Engineer: The target is the bacterial large ribosomal subunit protein uL29: MADAYKVADLRAKSADELQALLLDLKREQLNLRFQAATGQSEGQGRVRLLRRAIARIKTVAHQSKNSAGAKTSAAKS

The starting antibody Fv, numbered sequentially along its heavy (H:) and light (L:) chains, is: VH: QVQLVQSGAEVKKPGSSVKVSCKASGGAFRGYNLSWVRQAPGQGLEWMGGIELVSGITNYAQKFQGRVTITADESTSTAYMELSSLRSEDTAVYYCARARIVRRAFDFWGQGTLVTVSS VL: DIVMTQSPDSLAVSLGERATINCKSSQSLFDSFLGVNYLAWYQQKPGQPPKLLIYWADIRASGVPDRFSGSGSGTDFTLTISSLQAEDVAVYYCQQSYSEPYTFGQGTKVEIK

Computed backbone of the complex, before any changes:
């Protein structure tokens, strides 16, 4: 199994799978920010990496919605 | 809080099947991954397979492929593991365990279900 | 499959002293996208299910005492109990979740000397 967050692997996920992944990433980012604020400073670098991962996954999720929307519109005819 | 409660101990004959249930309470069911891990008496831990609850996608360790089936019922927040063609070496405690998607680590475990396979 | 090897198989440590358990994986567990290692540590006492101590190699799970810490990267990992307490007598397992099938080390039994 390669890195779990390769663009191709993310694009193969359903909208529900991507949403679940995003919610869990955001939950973990909040946890690490809390740990940093209470004197466990080892998490600051990870908070930044999680922010980057969240942004990339949001981009893929938006692209999947646009593709699904276009497919639905094409089916009208 | 989150609790995983498994069905009770079972005594089975070789060649039969067993189905163990795992009911989740105290939290959302759908946003997690659930796995089955077994432990033979005096032995270590062995991952059997799991299910992504949001999608229903299952994955099994090759050792159990063809003998194990993992399912879930969202309406009852219950997962199931069925193991067929039982042998004496399948005697073990069977655990269900829940993982957060990103952590991939099992933060909640059921109490375990002893399955004894003997003639 | 990724093989997980723990050392030692058993360890006797005096109360209040440091216990160190090593875990080696047959492949790197590092995910470059998140910058984490998919390595977890569990504690298991007799008659109980395993309990998560550490995830991502070095993050303590909620409610785990500060005396437990994890370190390492790639293929070499360590669990440290900085001051062993009586309630820490257990078998400890490392586990990789980098790729399926997820696999565990053989376990390390920690006892009071």
């Amino acid at each position: 199994m390669a890195d779990a967050y390769k663009v191709a692997d993310l694009r193969a996920k359903s909208a529900d799978e991507l949403q679940a992944l995003l919610l869990d990433l955001k939950r973990e980012q909040l946890n690490l920010r809390f740990q940093a604020a209470t004197g466990q400073s080892e998490g600051q670098g990870r908070v930044r990496l999680l922010r980057r991962a969240i942004a990339r996954i949001k981009t893929v999720a938006h692209q999947s919605k646009n593709s699904a929307g276009a497919k639905t519109s094409a089916a009208k005819s | 809080q989150v609790q995983l409660v498994q069905s009770g101990a079972e005594v089975k004959k070789p060649g039969s099947s067993v189905k163990v249930s795992c009911k989740a309470s105290g939290g959302a069911f759908r946003g997690y991954n659930l796995s089955w891990v077994r432990q033979a008496p005096g032995q270590g831990l062995e991952w059997m397979g799991g299910i992504e609850l949001v999608s229903g996608i299952t994955n099994y360790a090759q050792k159990f492929q063809g003998r194990v089936t993992i399912t879930a019922d969202e309406s009852t927040s219950t997962a199931y593991m069925e193991l067929s063609s039982l042998r004496s070496e399948d005697t073990a405690v069977y655990y269900c365990a829940r993982a957060r998607i990103v952590r991939r680590a099992f933060d909640f475990w059921g109490q375990g279900t002893l399955v004894t396979v003997s003639s | 499959d990724i093989v997980m090897t723990q050392s030692p198989d058993s360890l006797a440590v005096s109360l209040g002293e440091r216990a160190t358990i090593n875990c080696k994986s047959s492949q790197s567990l590092f995910d470059s996208f998140l910058g984490v290692n998919y390595l977890a540590w569990y504690q298991q006492k007799p008659g109980q299910p395993p309990k998560l101590l550490i995830y991502w190699a070095d993050i303590r799970a909620s409610g785990v005492p500060d005396r437990f810490s994890g370190s390492g990267s790639g293929t070499d990992f360590t669990l440290t109990i900085s001051s062993l307490q009586a309630e820490d007598v257990a078998v400890y397992y490392c586990q990789q979740s980098y790729s399926e099938p997820y696999t565990f080390g053989q376990g390390t039994k920690v006892e009071i000397k």

Analyst: All structures and binding effects here are computed predictions, with none measured in a laboratory.

Engineer: With phenylalanine in place of H:Tyr32, in CDR-H1, is the antibody a stronger or weaker binder?

Analyst: Neither; predicted binding is equivalent, so tyrosine stays. Removing the hydroxyl costs a hydrogen bond to target Arg27, while the L:Gly35 backbone gains one to target Arg46, which may compensate.

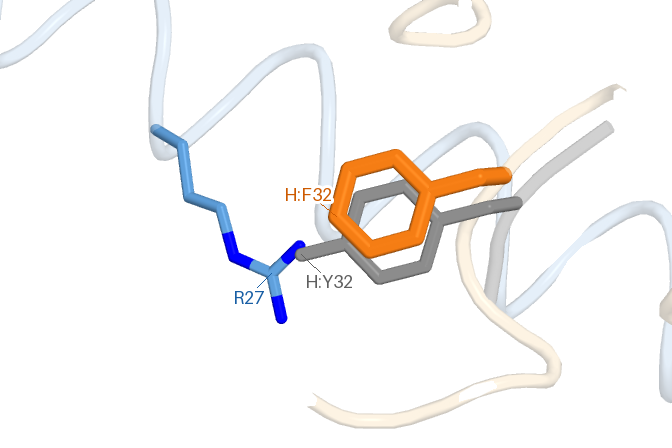
Phenylalanine in place of H:Tyr32 near target Arg27, with the old side chain gray, the new one orange and target residues blue. In every panel, a dashed line is a polar contact in that particular model; the text follows the consensus of the predictions, so the two can differ.

Engineer: How would you classify binding with valine in place of L:Ile59, in CDR-L2?

Analyst: Unchanged in the prediction, and the parent sequence stands. Both side chains only graze target Leu32, Gln35 and Arg46, so trimming one carbon probably costs little.

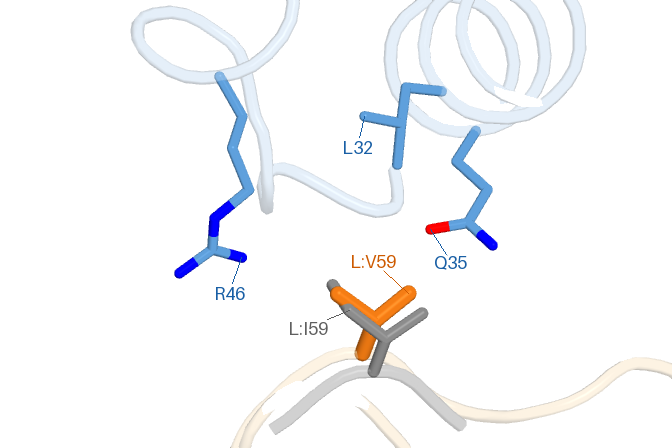
Valine in place of L:Ile59, with target Leu32, Gln35 and Arg46.

Engineer: Does threonine in place of H:Ile57, in CDR-H2, weaken or strengthen the grip?

Analyst: It strengthens the predicted grip and enters the parent sequence. Isoleucine brushes target Glu17, and threonine makes no lasting contact. The contacts don't explain the gain, though a small polar residue may suit this acidic edge.

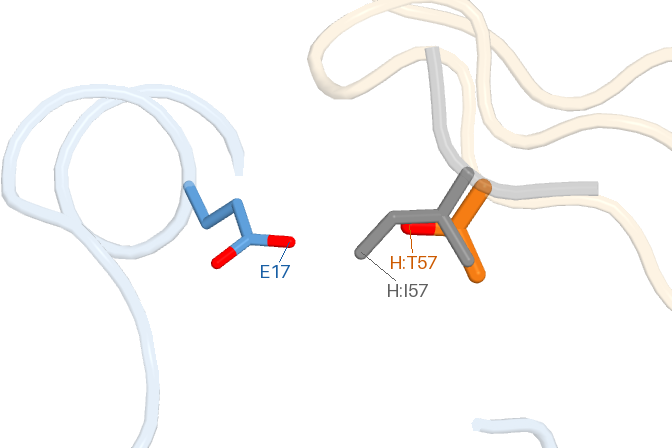
Threonine in place of H:Ile57, with target Glu17.

Engineer: Is serine in place of L:Phe33, in CDR-L1, likely to hurt?

Analyst: No, predicted binding stays about the same, and phenylalanine is kept. The ring lies against target Tyr5, Leu10, Ala53, Arg56 and Ile57, while serine retains only Tyr5. New packing may offset that: L:Leu34 reaches target Leu50, L:Tyr98 reaches Ala2 and L:Ser99 reaches Met1.

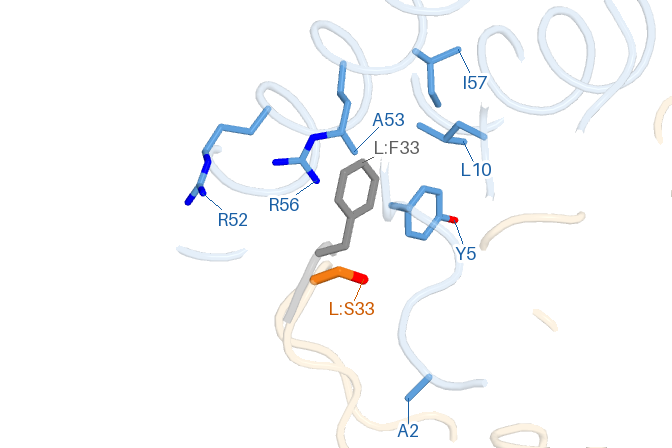
Serine in place of L:Phe33, with target residues including Tyr5, Ala53 and Arg56.

Engineer: The next round combines tyrosine in place of H:Val54, threonine in place of H:Ile101 and arginine in place of L:Gly35. True or false: binding changes very little.

Analyst: False; predicted binding deteriorates, and the set is dropped. In CDR-H2, tyrosine covers target Asp16, Glu17 and Ala20 as valine does, but H:Arg30 loses its salt bridge to Asp16 and H:Ser55 leaves Glu17. In CDR-H3, threonine keeps the backbone hydrogen bond to target Asp24, with packing shifted from Ala20 and Asp24 to Leu21. In CDR-L1, arginine trades glycine's backbone bond to target Arg46 for packing on Leu49. This round cannot single out a cause.

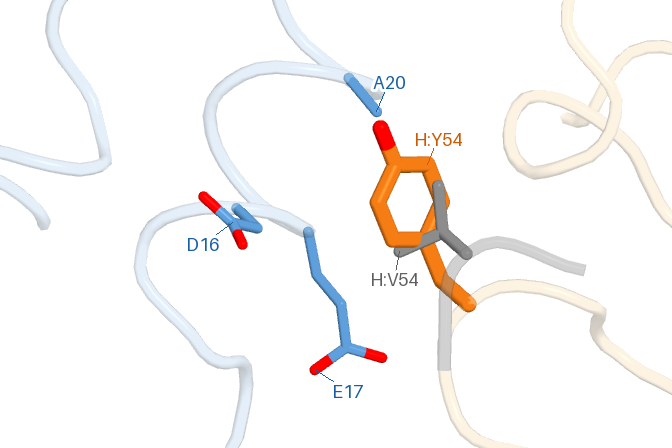
Tyrosine in place of H:Val54, with target Asp16, Glu17 and Ala20.

Engineer: Does it bind better with histidine in place of H:Arg104, in CDR-H3?

Analyst: No, about the same in the model, so arginine remains. Arginine skims target Ala2 through Tyr5. Histidine packs against Tyr5 and hydrogen-bonds to it, without an evident net benefit.

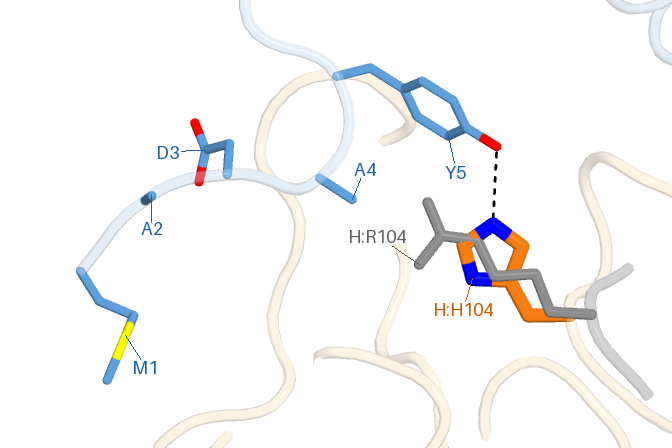
Histidine in place of H:Arg104, with target Met1 through Tyr5.

Engineer: Which describes asparagine in place of L:Ile59, stronger or weaker?

Analyst: Neither; it is predicted to bind equivalently and is not adopted. Isoleucine's faint contacts dwindle to target Arg46 alone. Framework residue L:Tyr55 loses its hold on target Glu28 and Asn31, perhaps balanced by H:Thr57 hydrogen-bonding to Glu17 and H:Ile101 packing on Leu21.

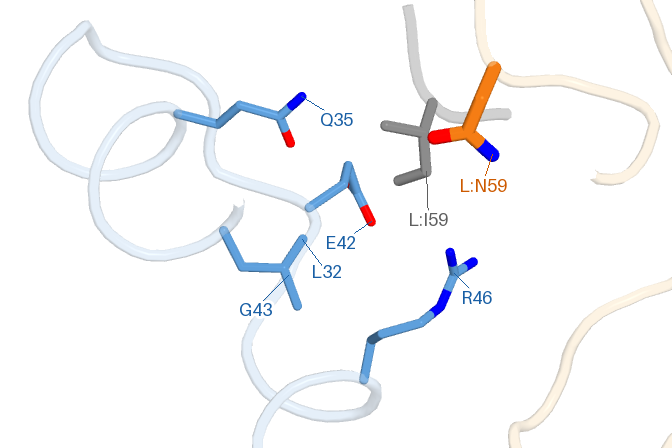
Asparagine in place of L:Ile59, with target residues including Leu32, Gln35 and Arg46.

Engineer: Is binding increased, decreased or unchanged with lysine in place of H:Arg103, in CDR-H3?

Analyst: Decreased, by prediction, so arginine stays. Both pack against target Glu28, but only arginine forms the salt bridge. Its longer reach and flat guanidinium group probably meet the carboxylate in a way lysine's amine cannot, despite the same charge.

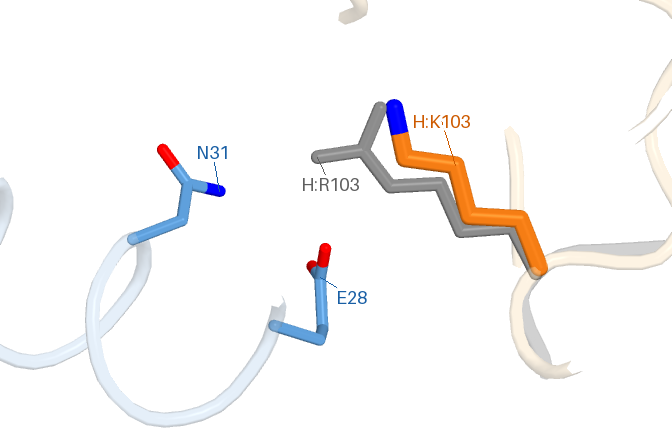
Lysine in place of H:Arg103, with target Glu28 and Asn31.

Engineer: What does tryptophan in place of H:Val54 do to the grip?

Analyst: It weakens the modelled grip and is set aside. Tryptophan keeps target Glu17 and Ala20 but loses Asp16. As in the tyrosine round, the H:Arg30 salt bridge and H:Ser55 packing disappear, suggesting that a large ring here displaces its neighbours.

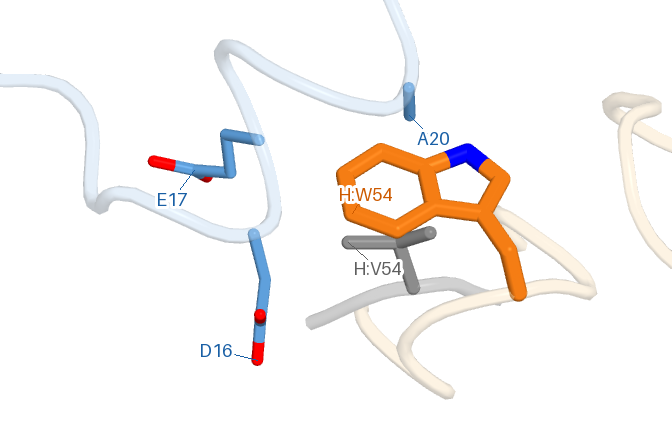
Tryptophan in place of H:Val54, with target Asp16, Glu17 and Ala20.

Engineer: Would threonine in place of H:Arg100, leucine in place of L:Asp31 and isoleucine in place of L:Leu34 together hurt the interaction?

Analyst: Yes, predicted binding is far worse, and none is kept. In the parent sequence, H:Arg100 of CDR-H3 forms salt bridges with target Asp24 and Glu28, while in CDR-L1, L:Asp31 rests on target Ala4 and L:Leu34 on Tyr5. Threonine cannot supply that charge, but the variant has no reliable modelled position on the target, so its contacts are unknown.

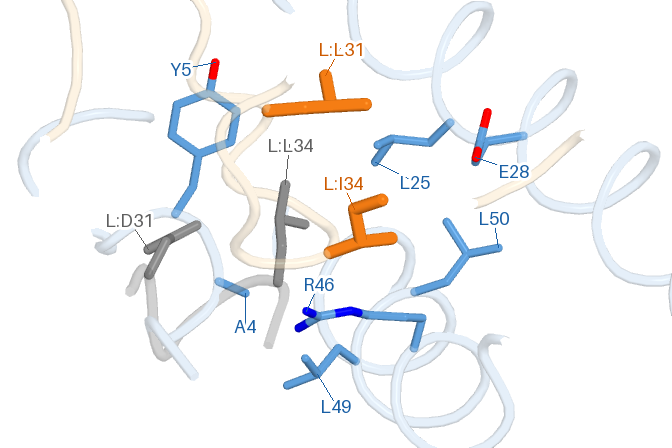
Isoleucine in place of L:Leu34 and leucine in place of L:Asp31, with target residues including Ala4, Tyr5 and Leu50.

Engineer: True or false: isoleucine in place of L:Leu34, alone, changes little.

Analyst: False; predicted binding deteriorates sharply, so leucine stays. Packing on target Tyr5 gives way to glancing contacts with Leu25, Leu49, Leu50 and Ala53. Isoleucine branches next to the backbone, which may prevent it from reaching Tyr5. This mutation could account for the previous round's drop, though that doesn't clear its companions.

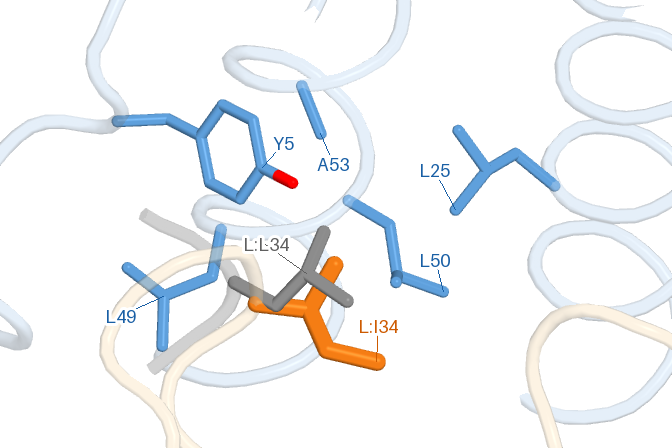
Isoleucine in place of L:Leu34, with target Tyr5, Leu25, Leu49, Leu50 and Ala53.

Engineer: Is binding better with phenylalanine in place of L:Leu34?

Analyst: No, about the same in the prediction, and the parent sequence holds. Phenylalanine keeps target Tyr5 and adds Leu25 and Ala53. Like leucine, it branches farther from the backbone, so shape seems to matter more than size in this hydrophobic patch.

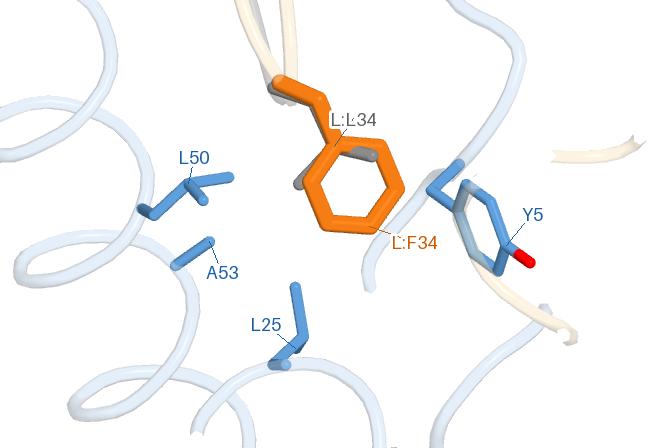
Phenylalanine in place of L:Leu34, with target Tyr5, Leu25, Leu50 and Ala53.

Engineer: Does valine in place of L:Phe30, in CDR-L1, give a stronger or weaker binder?

Analyst: A stronger one, as predicted, and it joins the parent sequence. Neither residue holds a contact with the target. However, L:Ser32 gains a hydrogen bond to target Asp3, L:Phe33 packs on Arg52 and L:Leu34 on Leu49. The smaller side chain may let the loop settle closer.

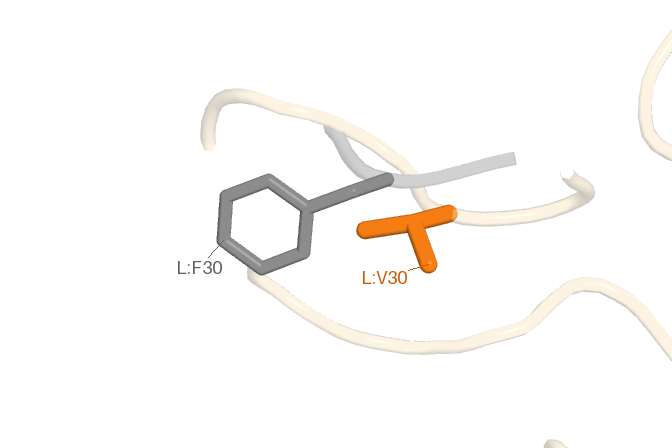
Valine in place of L:Phe30, with no target residue near enough to draw.

Engineer: How would you classify lysine in place of H:Arg100, valine in place of H:Ile101 and glutamate in place of L:Asp58, together?

Analyst: Predicted binding is greatly decreased, and all are discarded. In the parent sequence, H:Arg100 pairs with target Asp24 and Glu28, H:Ile101 packs on Ala20 and bonds to Asp24 through its backbone, and L:Asp58 of CDR-L2 pairs with Arg46. Each mutation preserves chemical character while altering reach, which may matter for salt bridges. No dependable bound structure emerges, and the cause is unresolved.

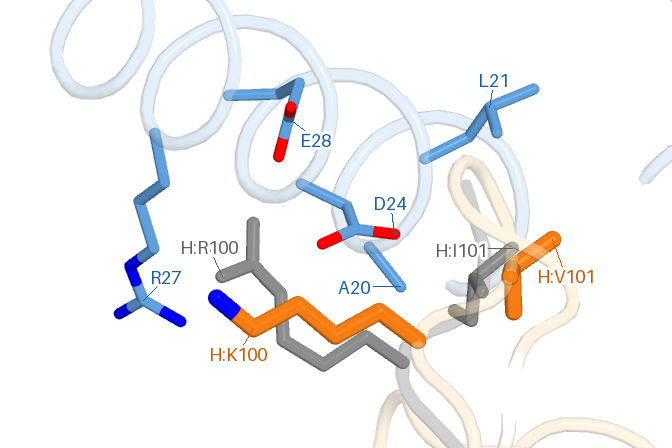
Lysine in place of H:Arg100 and valine in place of H:Ile101, with target residues including Ala20, Asp24 and Glu28.

Engineer: Do isoleucine in place of L:Phe33, arginine in place of L:Gly35 and histidine in place of L:Arg60 jointly weaken or strengthen the grip?

Analyst: They strengthen the predicted grip, and all enter the parent sequence. Isoleucine keeps target Tyr5 and adds Lys6, giving up Arg52, Ala53 and Arg56. Where glycine has no steady contact, arginine packs on target Leu49, presumably through its hydrocarbon stem, as L:Leu34 lets go of it. In CDR-L2, histidine only skims target Gln35, like the arginine it replaces. No single mutation can take the credit.

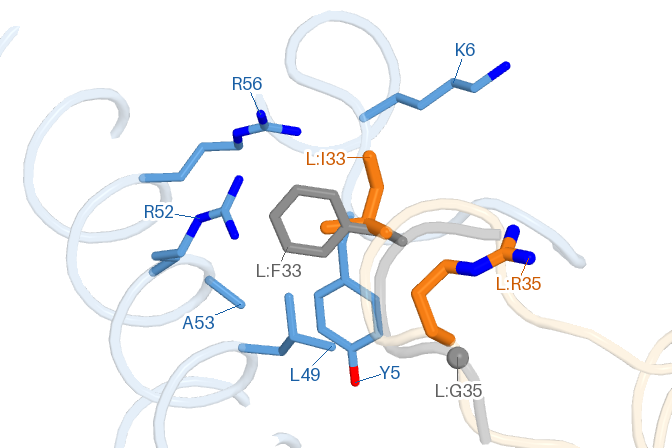
Isoleucine in place of L:Phe33 and arginine in place of L:Gly35, with target residues including Tyr5, Lys6 and Leu49.

Engineer: Is tyrosine in place of H:Arg104 likely to hurt?

Analyst: Yes, predicted binding is much worse, so arginine remains. In this parent sequence it hydrogen-bonds to the backbone of target Met1. Tyrosine packs on Ala4 instead, and extra packing by H:Ile101, H:Val102 and L:Ile33 apparently cannot compensate. The contacts hardly explain so large a drop.

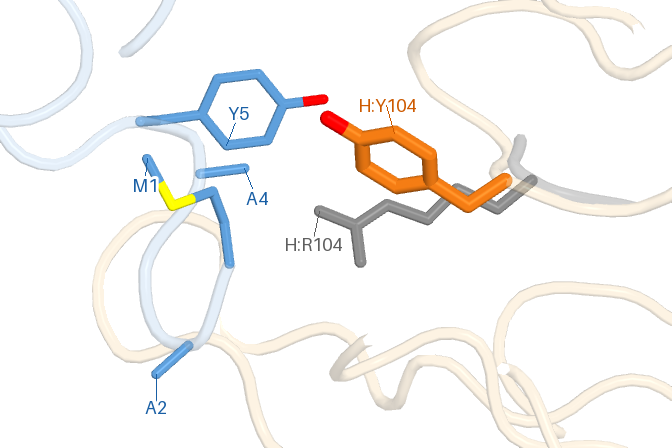
Tyrosine in place of H:Arg104, with target Met1, Ala2, Ala4 and Tyr5.

Engineer: True or false: isoleucine in place of H:Arg104 changes binding very little.

Analyst: False; predicted binding deteriorates, though less than with tyrosine, and the mutation is dropped. Isoleucine packs on target Met1 but loses the hydrogen bond, while L:Tyr38 and L:Tyr98 gain contacts with target Ala2 and Asp3. Since histidine is tolerated in an earlier parent sequence, a side chain able to hydrogen-bond to this end of the target may be preferred.

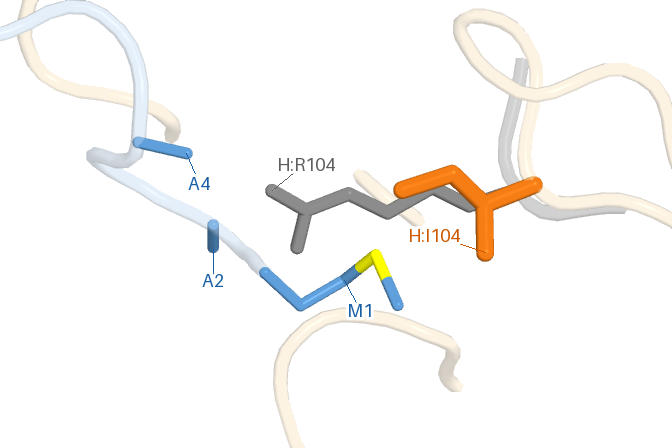
Isoleucine in place of H:Arg104, with target Met1, Ala2 and Ala4.

Engineer: Which design is best overall?

Analyst: The one carrying H:Thr57, L:Val30, L:Ile33, L:Arg35 and L:His60. It is predicted to bind far better than the start, with a confidently modelled interface: VH: QVQLVQSGAEVKKPGSSVKVSCKASGGAFRGYNLSWVRQAPGQGLEWMGGIELVSGTTNYAQKFQGRVTITADESTSTAYMELSSLRSEDTAVYYCARARIVRRAFDFWGQGTLVTVSS VL: DIVMTQSPDSLAVSLGERATINCKSSQSLVDSILRVNYLAWYQQKPGQPPKLLIYWADIHASGVPDRFSGSGSGTDFTLTISSLQAEDVAVYYCQQSYSEPYTFGQGTKVEIK

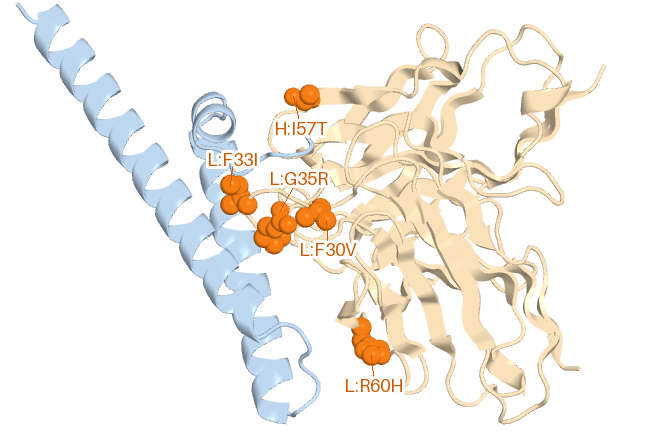
The final complex, with the target pale blue, the binder pale orange and the side chains that differ from the start as orange spheres.

Engineer: What does this target want from a binder?

Analyst: The predictions favor arginines at H:100 and H:103 facing the acidic helix around target Asp24 and Glu28, supported by backbone hydrogen bonds from H:Ile101 and H:Val102. On either side, H:Arg30 pairs with target Asp16 and L:Asp58 with Arg46. They favor compact valine at H:54, threonine at H:57 and valine at L:30. The target's N-terminal loop suits leucine or phenylalanine at L:34 against Tyr5, and arginine at H:104, with histidine tolerated earlier. Positions L:33 and L:59 are more forgiving.

The predictions argue against large rings at H:54, lysine at H:103, isoleucine at L:34, and tyrosine or isoleucine at H:104. Replacing H:Arg100 also looks risky, though it changes only alongside other mutations.